A phenylalanine on a short helix is the landmark of this site on the DUF2271 domain-containing protein from Brachyspira. Arginines lie near it, and loops flank it. The binder is a 90-residue helical miniprotein with a long loop between its second and third helices.

Target sequence: MKKLFIMLFMIFALSYVNENYAQSNTKKVNISFDYTKRPGYSSNQIAAWAEDNNGNYIATIYITDFTGRREGWTYRKQSLNNWQKKANAQSIDKNIIDAVSKPTPKQGKVNIVWDCKDNQGNIVKDGTYRIVVEATIYQDNNVLYTSVINIGNQANSQKASAKYSKPEAQKIDIIKNVNVSFMP

Starting binder: SKLEEEIISTYKKIIAAAKKVGNKDLEAEATFNLDYFQEPIEKGGDGNDTPGVPEDPKEKDPEIQKLKKELFKLIVKYEKEMEEKEKENQ

Co-folded model of the target and the binder:
């Protein structure tokens, strides 16, 4: 009984210490959405990035490995067109992109976290930011989801709004329920 | 697996057909897709997501279109098998 009680106390104390480190360490932005893969097609490419309030690129948060690390945009020039322009894909340091390149998500709920750092590793200043999720669904069927979020001392969240490249893109979209939240 | 070998073989046929008709862009994309399909998971490859059929929409060669249809069927079957295996391991 005493040994079990001591072990439970040590487990609880370790959880408490870990929680305090998380609170003291970082501001986080969570991006969530539902993903439905289009089987058999080349596309299904997704990127998420942060912009300042003027629309200037700050950092890539996530990019699917085909377009990012593997530079698939050199072969499929329509892949994540807006990401390519915003991030200046032809000139950006490849190590930066490799670090945020991940496998294409599994179908279902996706959660992507931004640590609120720019490409130099500095935490961004408090203020208003734009979070953008881009999907290249198939060929030139593309969508941008944009949300405004406030980074500061208060939690907040917003549903992103979509802009489709053409009406067909909306019919075949692979993403829905894009939500962005900030936790101080 | 036999399905993976069929996918690889069909990519190679598309590469050869693209070379025959002089379509350098399709040849390059199909080569890239094959390399991506064969990349080990430990090196960041996506064993559960294939790069799919090359997307060159301007190419109209009948043999290439036939091979793209064959590849599409194989990839859809492969992706379904990978999803079924994943559910069984949950």
């Amino acid at each position: 009984m005493k040994k079990l009680f001591i072990m439970l106390f040590m487990i609880f104390a370790l959880s408490y210490v870990n929680e305090n480190y998380a609170q003291s360490n970082t501001k986080k932005v969570n991006i969530s959405f539902d993903y439905t893969k289009r089987p058999g097609y080349s596309s299904n490419q997704i990127a998420a990035w942060a912009e300042d309030n003027n629309g200037n690129y700050i950092a890539t948060i996530y990019i699917t490995d085909f377009t990012g690390r593997r530079e698939g945009w050199t072969y499929r020039k329509q892949s994540l067109n807006n990401w390519q322009k915003k991030a200046n894909a032809q000139s950006i340091d490849k190590n930066i992109i490799d670090a945020v390149s991940k496998p294409t998500p599994k179908q279902g709920k996706v959660n992507i976290v931004w640590d609120c750092k720019d490409n130099q590793g500095n935490i961004v200043k408090d203020g208003t930011y734009r979070i953008v999720v881009e999907a290249t669904i198939y060929q030139d069927n593309n969508v941008l989801y944009t949300s405004v979020i406030n980074i500061g001392n208060q939690a907040n969240s917003q549903k992103a709004s979509a802009k489709y490249s053409k009406p067909e893109a909306q019919k075949i979209d692979i993403i829905k329920n894009v939500n962005v939240s900030f936790m101080p | 697996s036999k399905l993976e070998e069929e996918i690889i073989s069909t990519y190679k046929k598309i590469i050869a057909a693209a070379k025959k008709v002089g379509n350098k862009d399709l040849e390059a994309e199909a080569t890239f897709n094959l390399d991506y399909f064969q990349e080990p998971i430990e090196k960041g490859g996506d064993g559960n997501d294939t790069p799919g059929v090359p997307e060159d929409p301007k190419e109209k060669d009948p043999e290439i279109q036939k091979l793209k249809k064959e590849l599409f069927k194989l990839i859809v079957k492969y992706e379904k098998e990978m999803e079924e295996k994943e559910k069984e391991n949950q």

Every structure here, and every gain, loss or lack of change in binding, is computed rather than measured. Each variant is built on the current lead, initially the starting binder, and compared with it. Residues belong to the binder unless marked as the target's.

## Positions 28, 53 and 83

What happens with valine in place of Ala28, threonine in place of Val53 and leucine in place of Glu83?

Prediction: binding is much weaker. Ala28 rests against target Tyr75, the Val53 backbone hydrogen-bonds to target Gly40 and Ser42, and Glu83 only grazes the target. The variant has no reliable docked structure, and blame cannot be assigned to any one mutation.

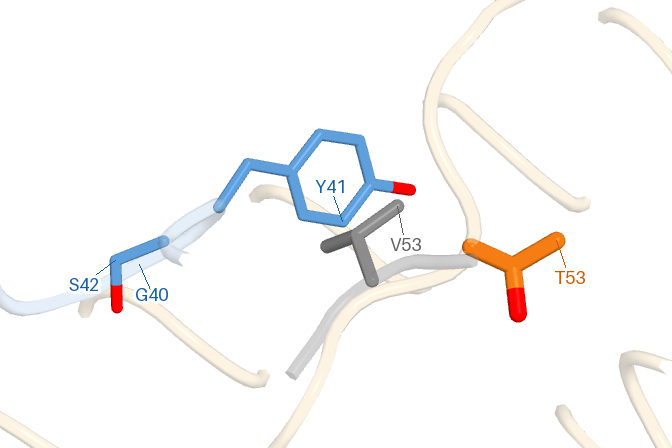
Threonine (orange) in place of Val53 (gray), with target Gly40, Tyr41 and Ser42 (blue). The close-ups each come from a single predicted structure, whose polar contacts are dashed; the discussion ignores those that don't recur across predictions.

## Position 36

How does asparagine fare in place of Tyr36?

Prediction: it greatly weakens binding. On the second helix, Tyr36 lies against target Phe66 and Arg70. With asparagine, the binder cannot be placed confidently. A short polar amide may be a poor neighbor for these greasy side-chain surfaces.

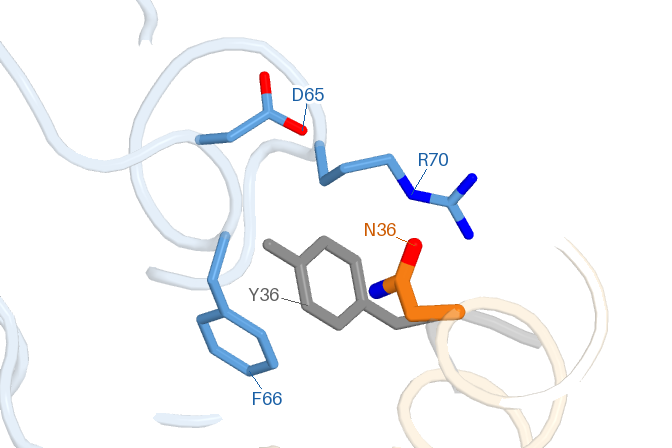
Asparagine in place of Tyr36, overlaid on the earlier pose, with target Asp65, Phe66 and Arg70.

## Position 33

What does glycine do in place of Asn33?

Prediction: it is harmless. Asn33 only brushes target Ser42 and Phe66, and glycine makes no lasting contact. The binder shifts, losing the Glu39 salt bridge to target Arg69 while Asn48 gains hydrogen bonds to the backbone of target Thr104 and Pro105. These changes may offset each other; the lead stays.

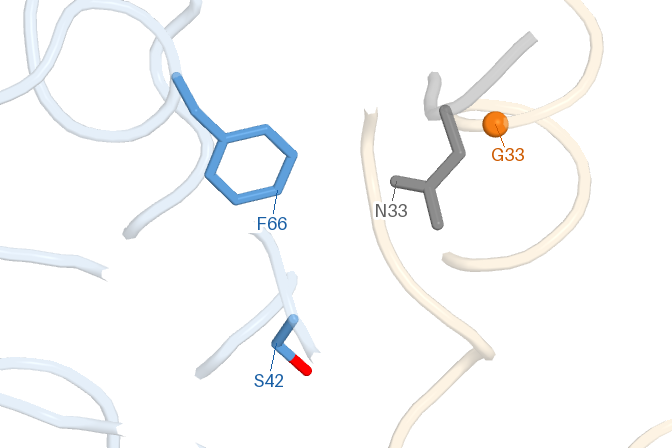
Glycine in place of Asn33, with target Ser42 and Phe66.

## Position 79

What follows from arginine in place of Glu79?

Prediction: binding is weaker. From the third helix, Glu79 forms a salt bridge with target Lys37, touches target Pro39 and hydrogen-bonds to the backbone of target Gly40. The variant's placement is uncertain, but reversing the charge plausibly turns attraction to the lysine into repulsion.

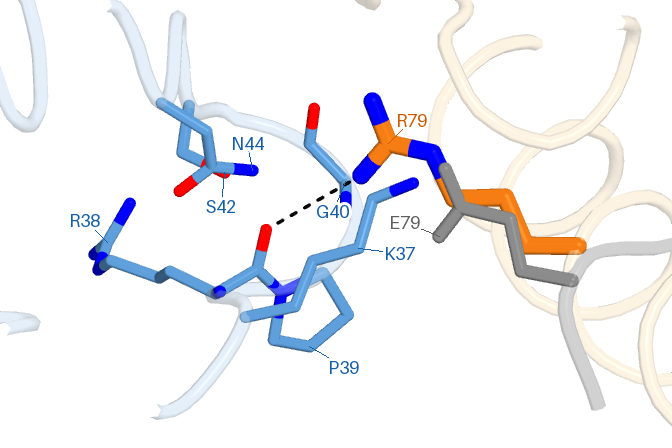
Arginine in place of Glu79, with target residues including Lys37, Pro39 and Gly40.

## Positions 32, 36 and 72

What about leucine in place of Phe32, lysine in place of Tyr36 and methionine in place of Phe72?

Prediction: the effect is strongly negative. Phe32 nestles among target Phe66, Arg70, Gly72 and Tyr75, with Tyr36 alongside, while Phe72 covers target Gly40 and Tyr41. No dependable complex emerges. Losing so much flat aromatic surface is a likely cause, though the individual costs are unknown.

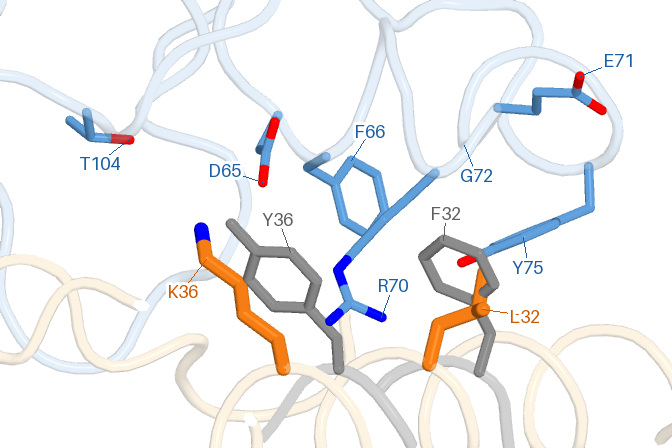
Leucine in place of Phe32 and lysine in place of Tyr36, with target residues including Phe66, Arg70 and Tyr75.

## Position 36 again

How does glycine behave in place of Tyr36?

Prediction: binding is essentially unchanged. Glycine gives up the ring's packing and scarcely reaches target Arg70, but the Phe32 backbone gains a hydrogen bond to that arginine. The ring thus appears dispensable, which suggests that asparagine's problem is what it adds. The lead keeps tyrosine.

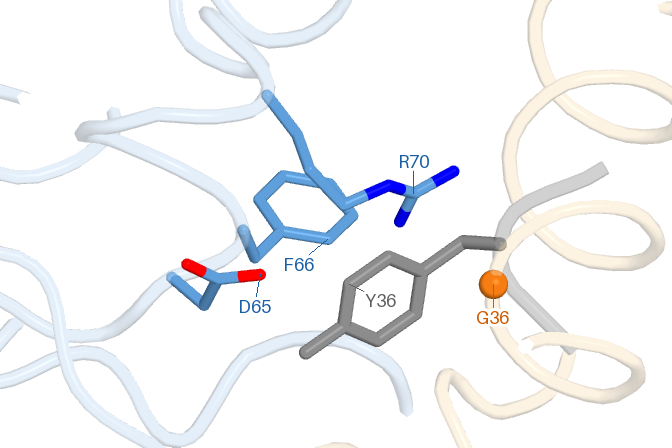
Glycine in place of Tyr36, with target Asp65, Phe66 and Arg70.

## Position 44

Does alanine in place of Gly44 matter?

Prediction: the effect is neutral. Neither residue holds a steady contact from this loop position. Elsewhere, Glu55 loses its hydrogen bonds to target Ser43 at no apparent cost. The mutation is not kept.

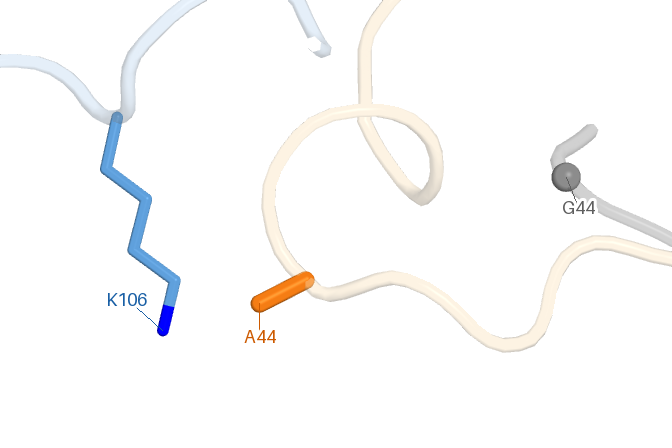
Alanine in place of Gly44, the old binder overlaid on the new pose, with target Lys106.

## Positions 32, 51 and 54

What comes of isoleucine in place of Phe32, tyrosine in place of Pro51 and threonine in place of Pro54?

Prediction: together they sharply diminish binding. Pro51 touches target Phe66 and hydrogen-bonds through its backbone to target Ser42, which Pro54 just skims. The variant finds no trustworthy pose. Removing prolines may loosen the loop, but the loss of the Phe32 ring could equally be responsible.

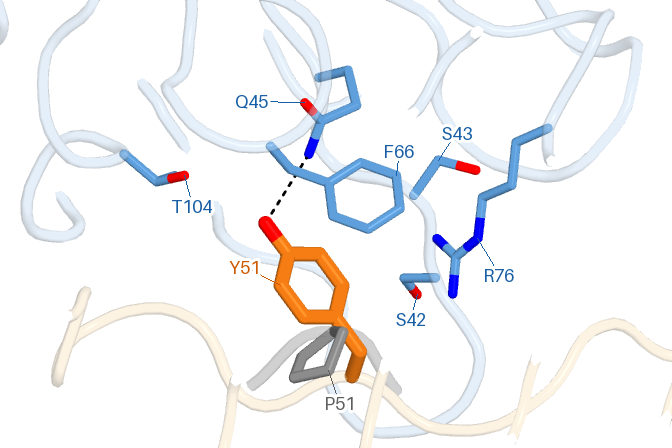
Tyrosine in place of Pro51, with target residues including Ser42, Phe66 and Arg76.

## Position 55

What does glutamine do in place of Glu55?

Prediction: binding is much stronger. In the loop, Glu55 forms a salt bridge with target Arg76 and hydrogen-bonds to target Ser43 and Gln139. Glutamine gives up the salt bridge but still lies against target Arg76, Tyr138 and Gln139, and it hydrogen-bonds to target Ser42 and the backbone of target Ile137 and Gln139. Asp46 also gains a hydrogen bond to target Thr104.

An amide can donate hydrogen bonds as well as accept them, and costs less to bury than a carboxylate, which may explain its advantage. This variant becomes the current lead.

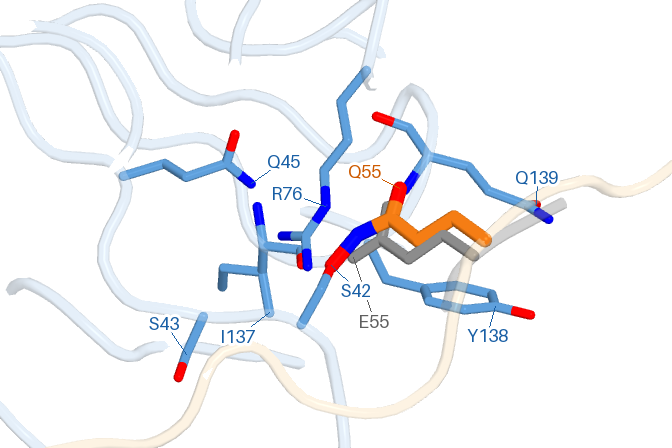
Glutamine in place of Glu55, with target residues including Ser42, Arg76, Ile137 and Gln139.

## Position 33 again

How does alanine fare in place of Asn33?

Prediction: binding stays about the same. In the current lead, Asn33 hydrogen-bonds to target Arg76, whereas alanine hardly touches it. That bond seems to be worth little, and the lead is unchanged.

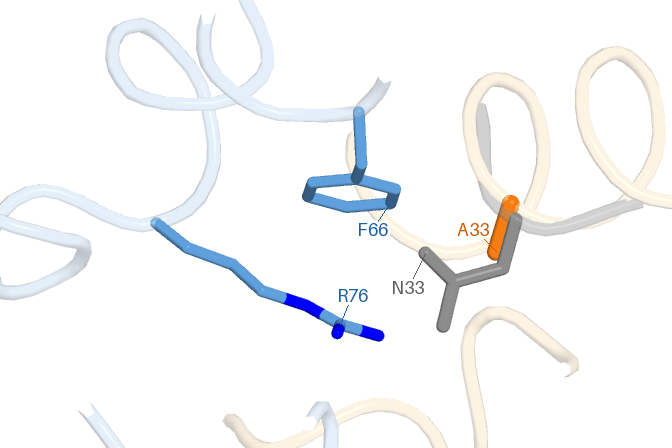
Alanine in place of Asn33, with target Phe66 and Arg76.

## Position 75

What happens with serine in place of Ile75?

Prediction: it is very harmful. Both side chains touch target Gly40, yet the binder's loop loses hydrogen bonds from Asp49, Pro51 and Gln55 to target Asn44, Arg76 and Ser42, respectively. Isoleucine's hydrophobic bulk may seat the third helix in a way that supports the loop.

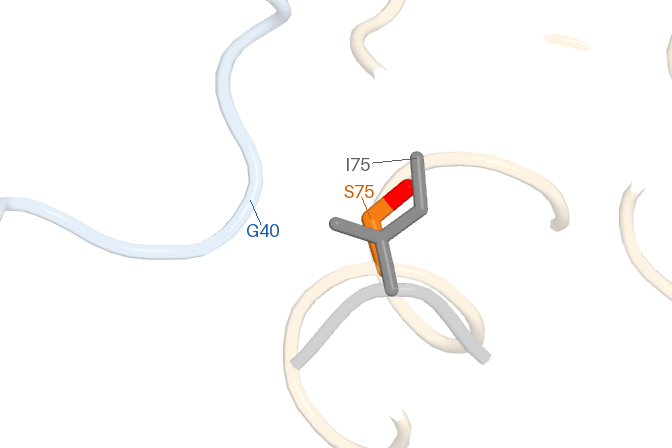
Serine in place of Ile75, with target Gly40.

## Positions 33, 40 and 50

What about alanine in place of Asn33, glutamine in place of Pro40 and asparagine in place of Thr50?

Prediction: the combination boosts binding. Ala33 gives up the hydrogen bond to target Arg76. Gln40 brushes target Asp65 and Arg69, where proline had no steady contact, and position 50 still only grazes target Ser43. Nearby, Tyr36 gains a hydrogen bond to target Asp65, and Glu39 a salt bridge to target Arg69.

Removing a proline may let the second helix settle better, but only Ala33 has been tested alone, with a neutral result. All three mutations pass into the new lead.

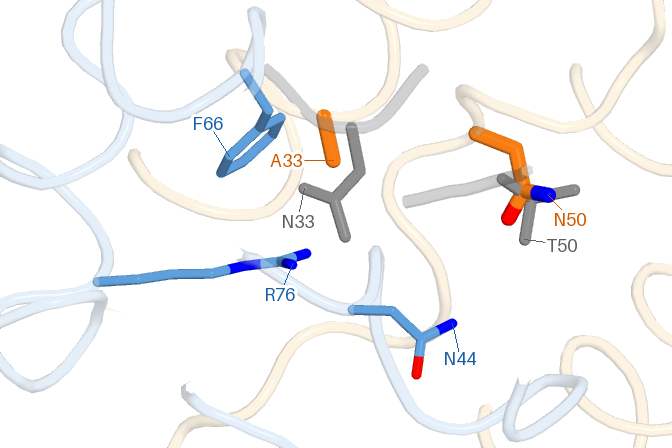
Asparagine in place of Thr50 and alanine in place of Asn33, with target Asn44, Phe66 and Arg76.

## Positions 36, 48 and 72

What results from glutamate in place of Tyr36, glycine in place of Asn48 and lysine in place of Phe72?

Prediction: binding is far weaker. Glutamate barely reaches target Phe66 and Arg70, glycine loses the hydrogen bonds to target Thr104 and Pro105, and lysine abandons target Gly40 and Tyr41. The binder shifts, and Ala28 leaves target Tyr75. With several anchors disturbed at once, their shares cannot be separated.

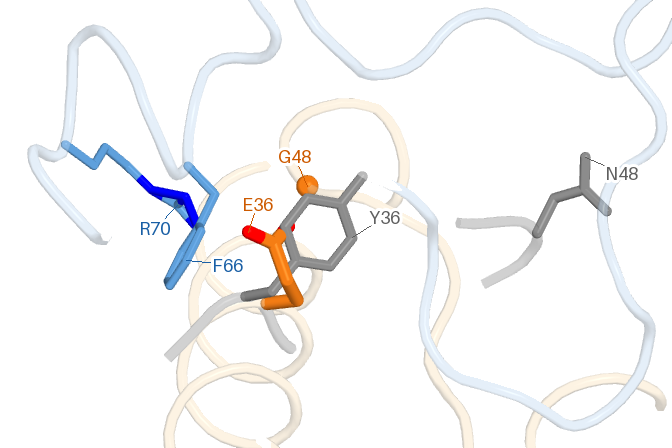
Glutamate in place of Tyr36 and glycine in place of Asn48, the old binder overlaid on the new pose, with target Phe66 and Arg70.

## Another look at position 36

How does arginine do in place of Tyr36?

Prediction: it weakens binding severely. Arginine hydrogen-bonds with target Arg70 but sets a positive charge beside it. Tyrosine's contacts with target Asp65 and Phe66 disappear, as does the Glu39 salt bridge to target Arg69. Since glycine is tolerated earlier, an unsuitable polar or charged group probably costs more here than an empty space.

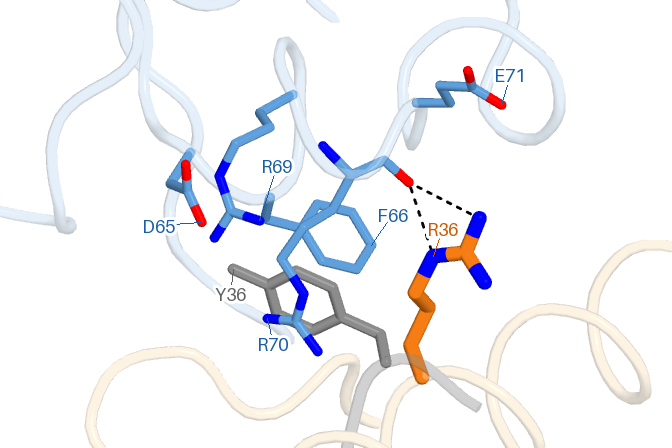
Arginine in place of Tyr36, with target residues including Asp65, Phe66, Arg69 and Arg70.

## Positions 29, 49 and 86

What follows from glutamine in place of Glu29, tyrosine in place of Asp49 and leucine in place of Glu86?

Prediction: the effect is heavily negative. Gln29 keeps only a hydrogen bond where glutamate had a salt bridge with target Arg76. Tyr49 loses aspartate's hold on target Pro103 and Thr104. Leu86 cannot pair with target Lys106, and Asp46 loses its salt bridge there too. Stripping acids from a basic surface plausibly explains the drop, though no mutation is isolated.

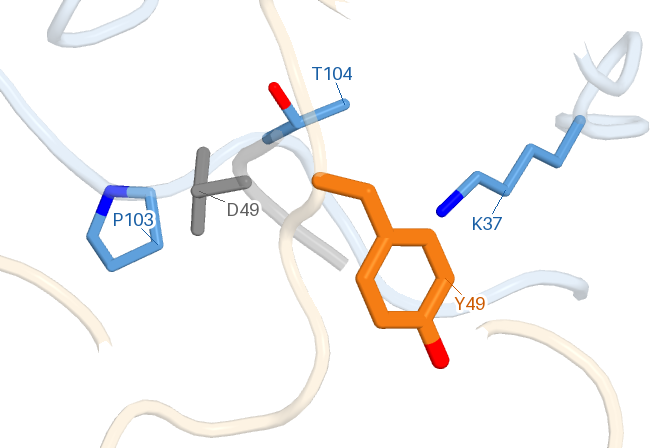
Tyrosine in place of Asp49, with target Lys37, Pro103 and Thr104.

## What the target wants

The best design carries Ala33, Gln40, Asn50 and Gln55. Its modelled interface is confident, and its predicted binding is much stronger than the starting binder's.

Final binder: SKLEEEIISTYKKIIAAAKKVGNKDLEAEATFALDYFQEQIEKGGDGNDNPGVPQDPKEKDPEIQKLKKELFKLIVKYEKEMEEKEKENQ

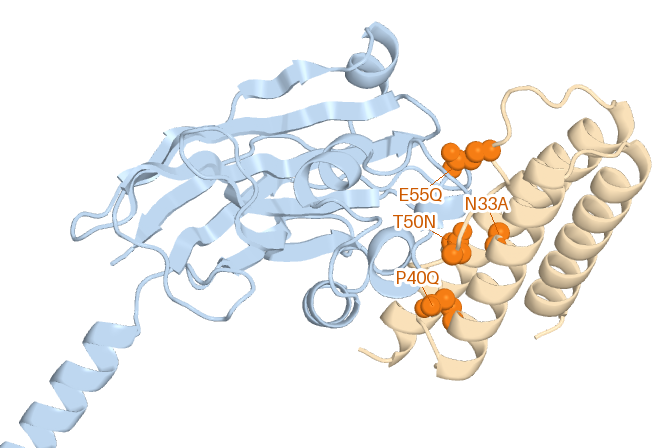
The final complex, target pale blue and binder pale orange, with side chains that differ from the start as orange spheres.

The predictions favor a neutral amide at position 55, beside target Arg76, Tyr138 and Gln139, and hydrophobic bulk at position 75, over target Gly40. Tyrosine suits position 36, against target Phe66 and Arg70, and glycine is tolerated there in the starting design.

They also favor keeping Phe32 against the target's helical patch, Phe72 over target Gly40 and Tyr41, Asn48 and Asp49 by target Thr104, and the acids Glu29 and Glu86 opposite target Arg76 and Lys106, although these are changed only in combinations. Position 33 accepts small residues. The mutations to avoid, by these predictions, are asparagine or arginine at position 36, serine at 75 and arginine at 79.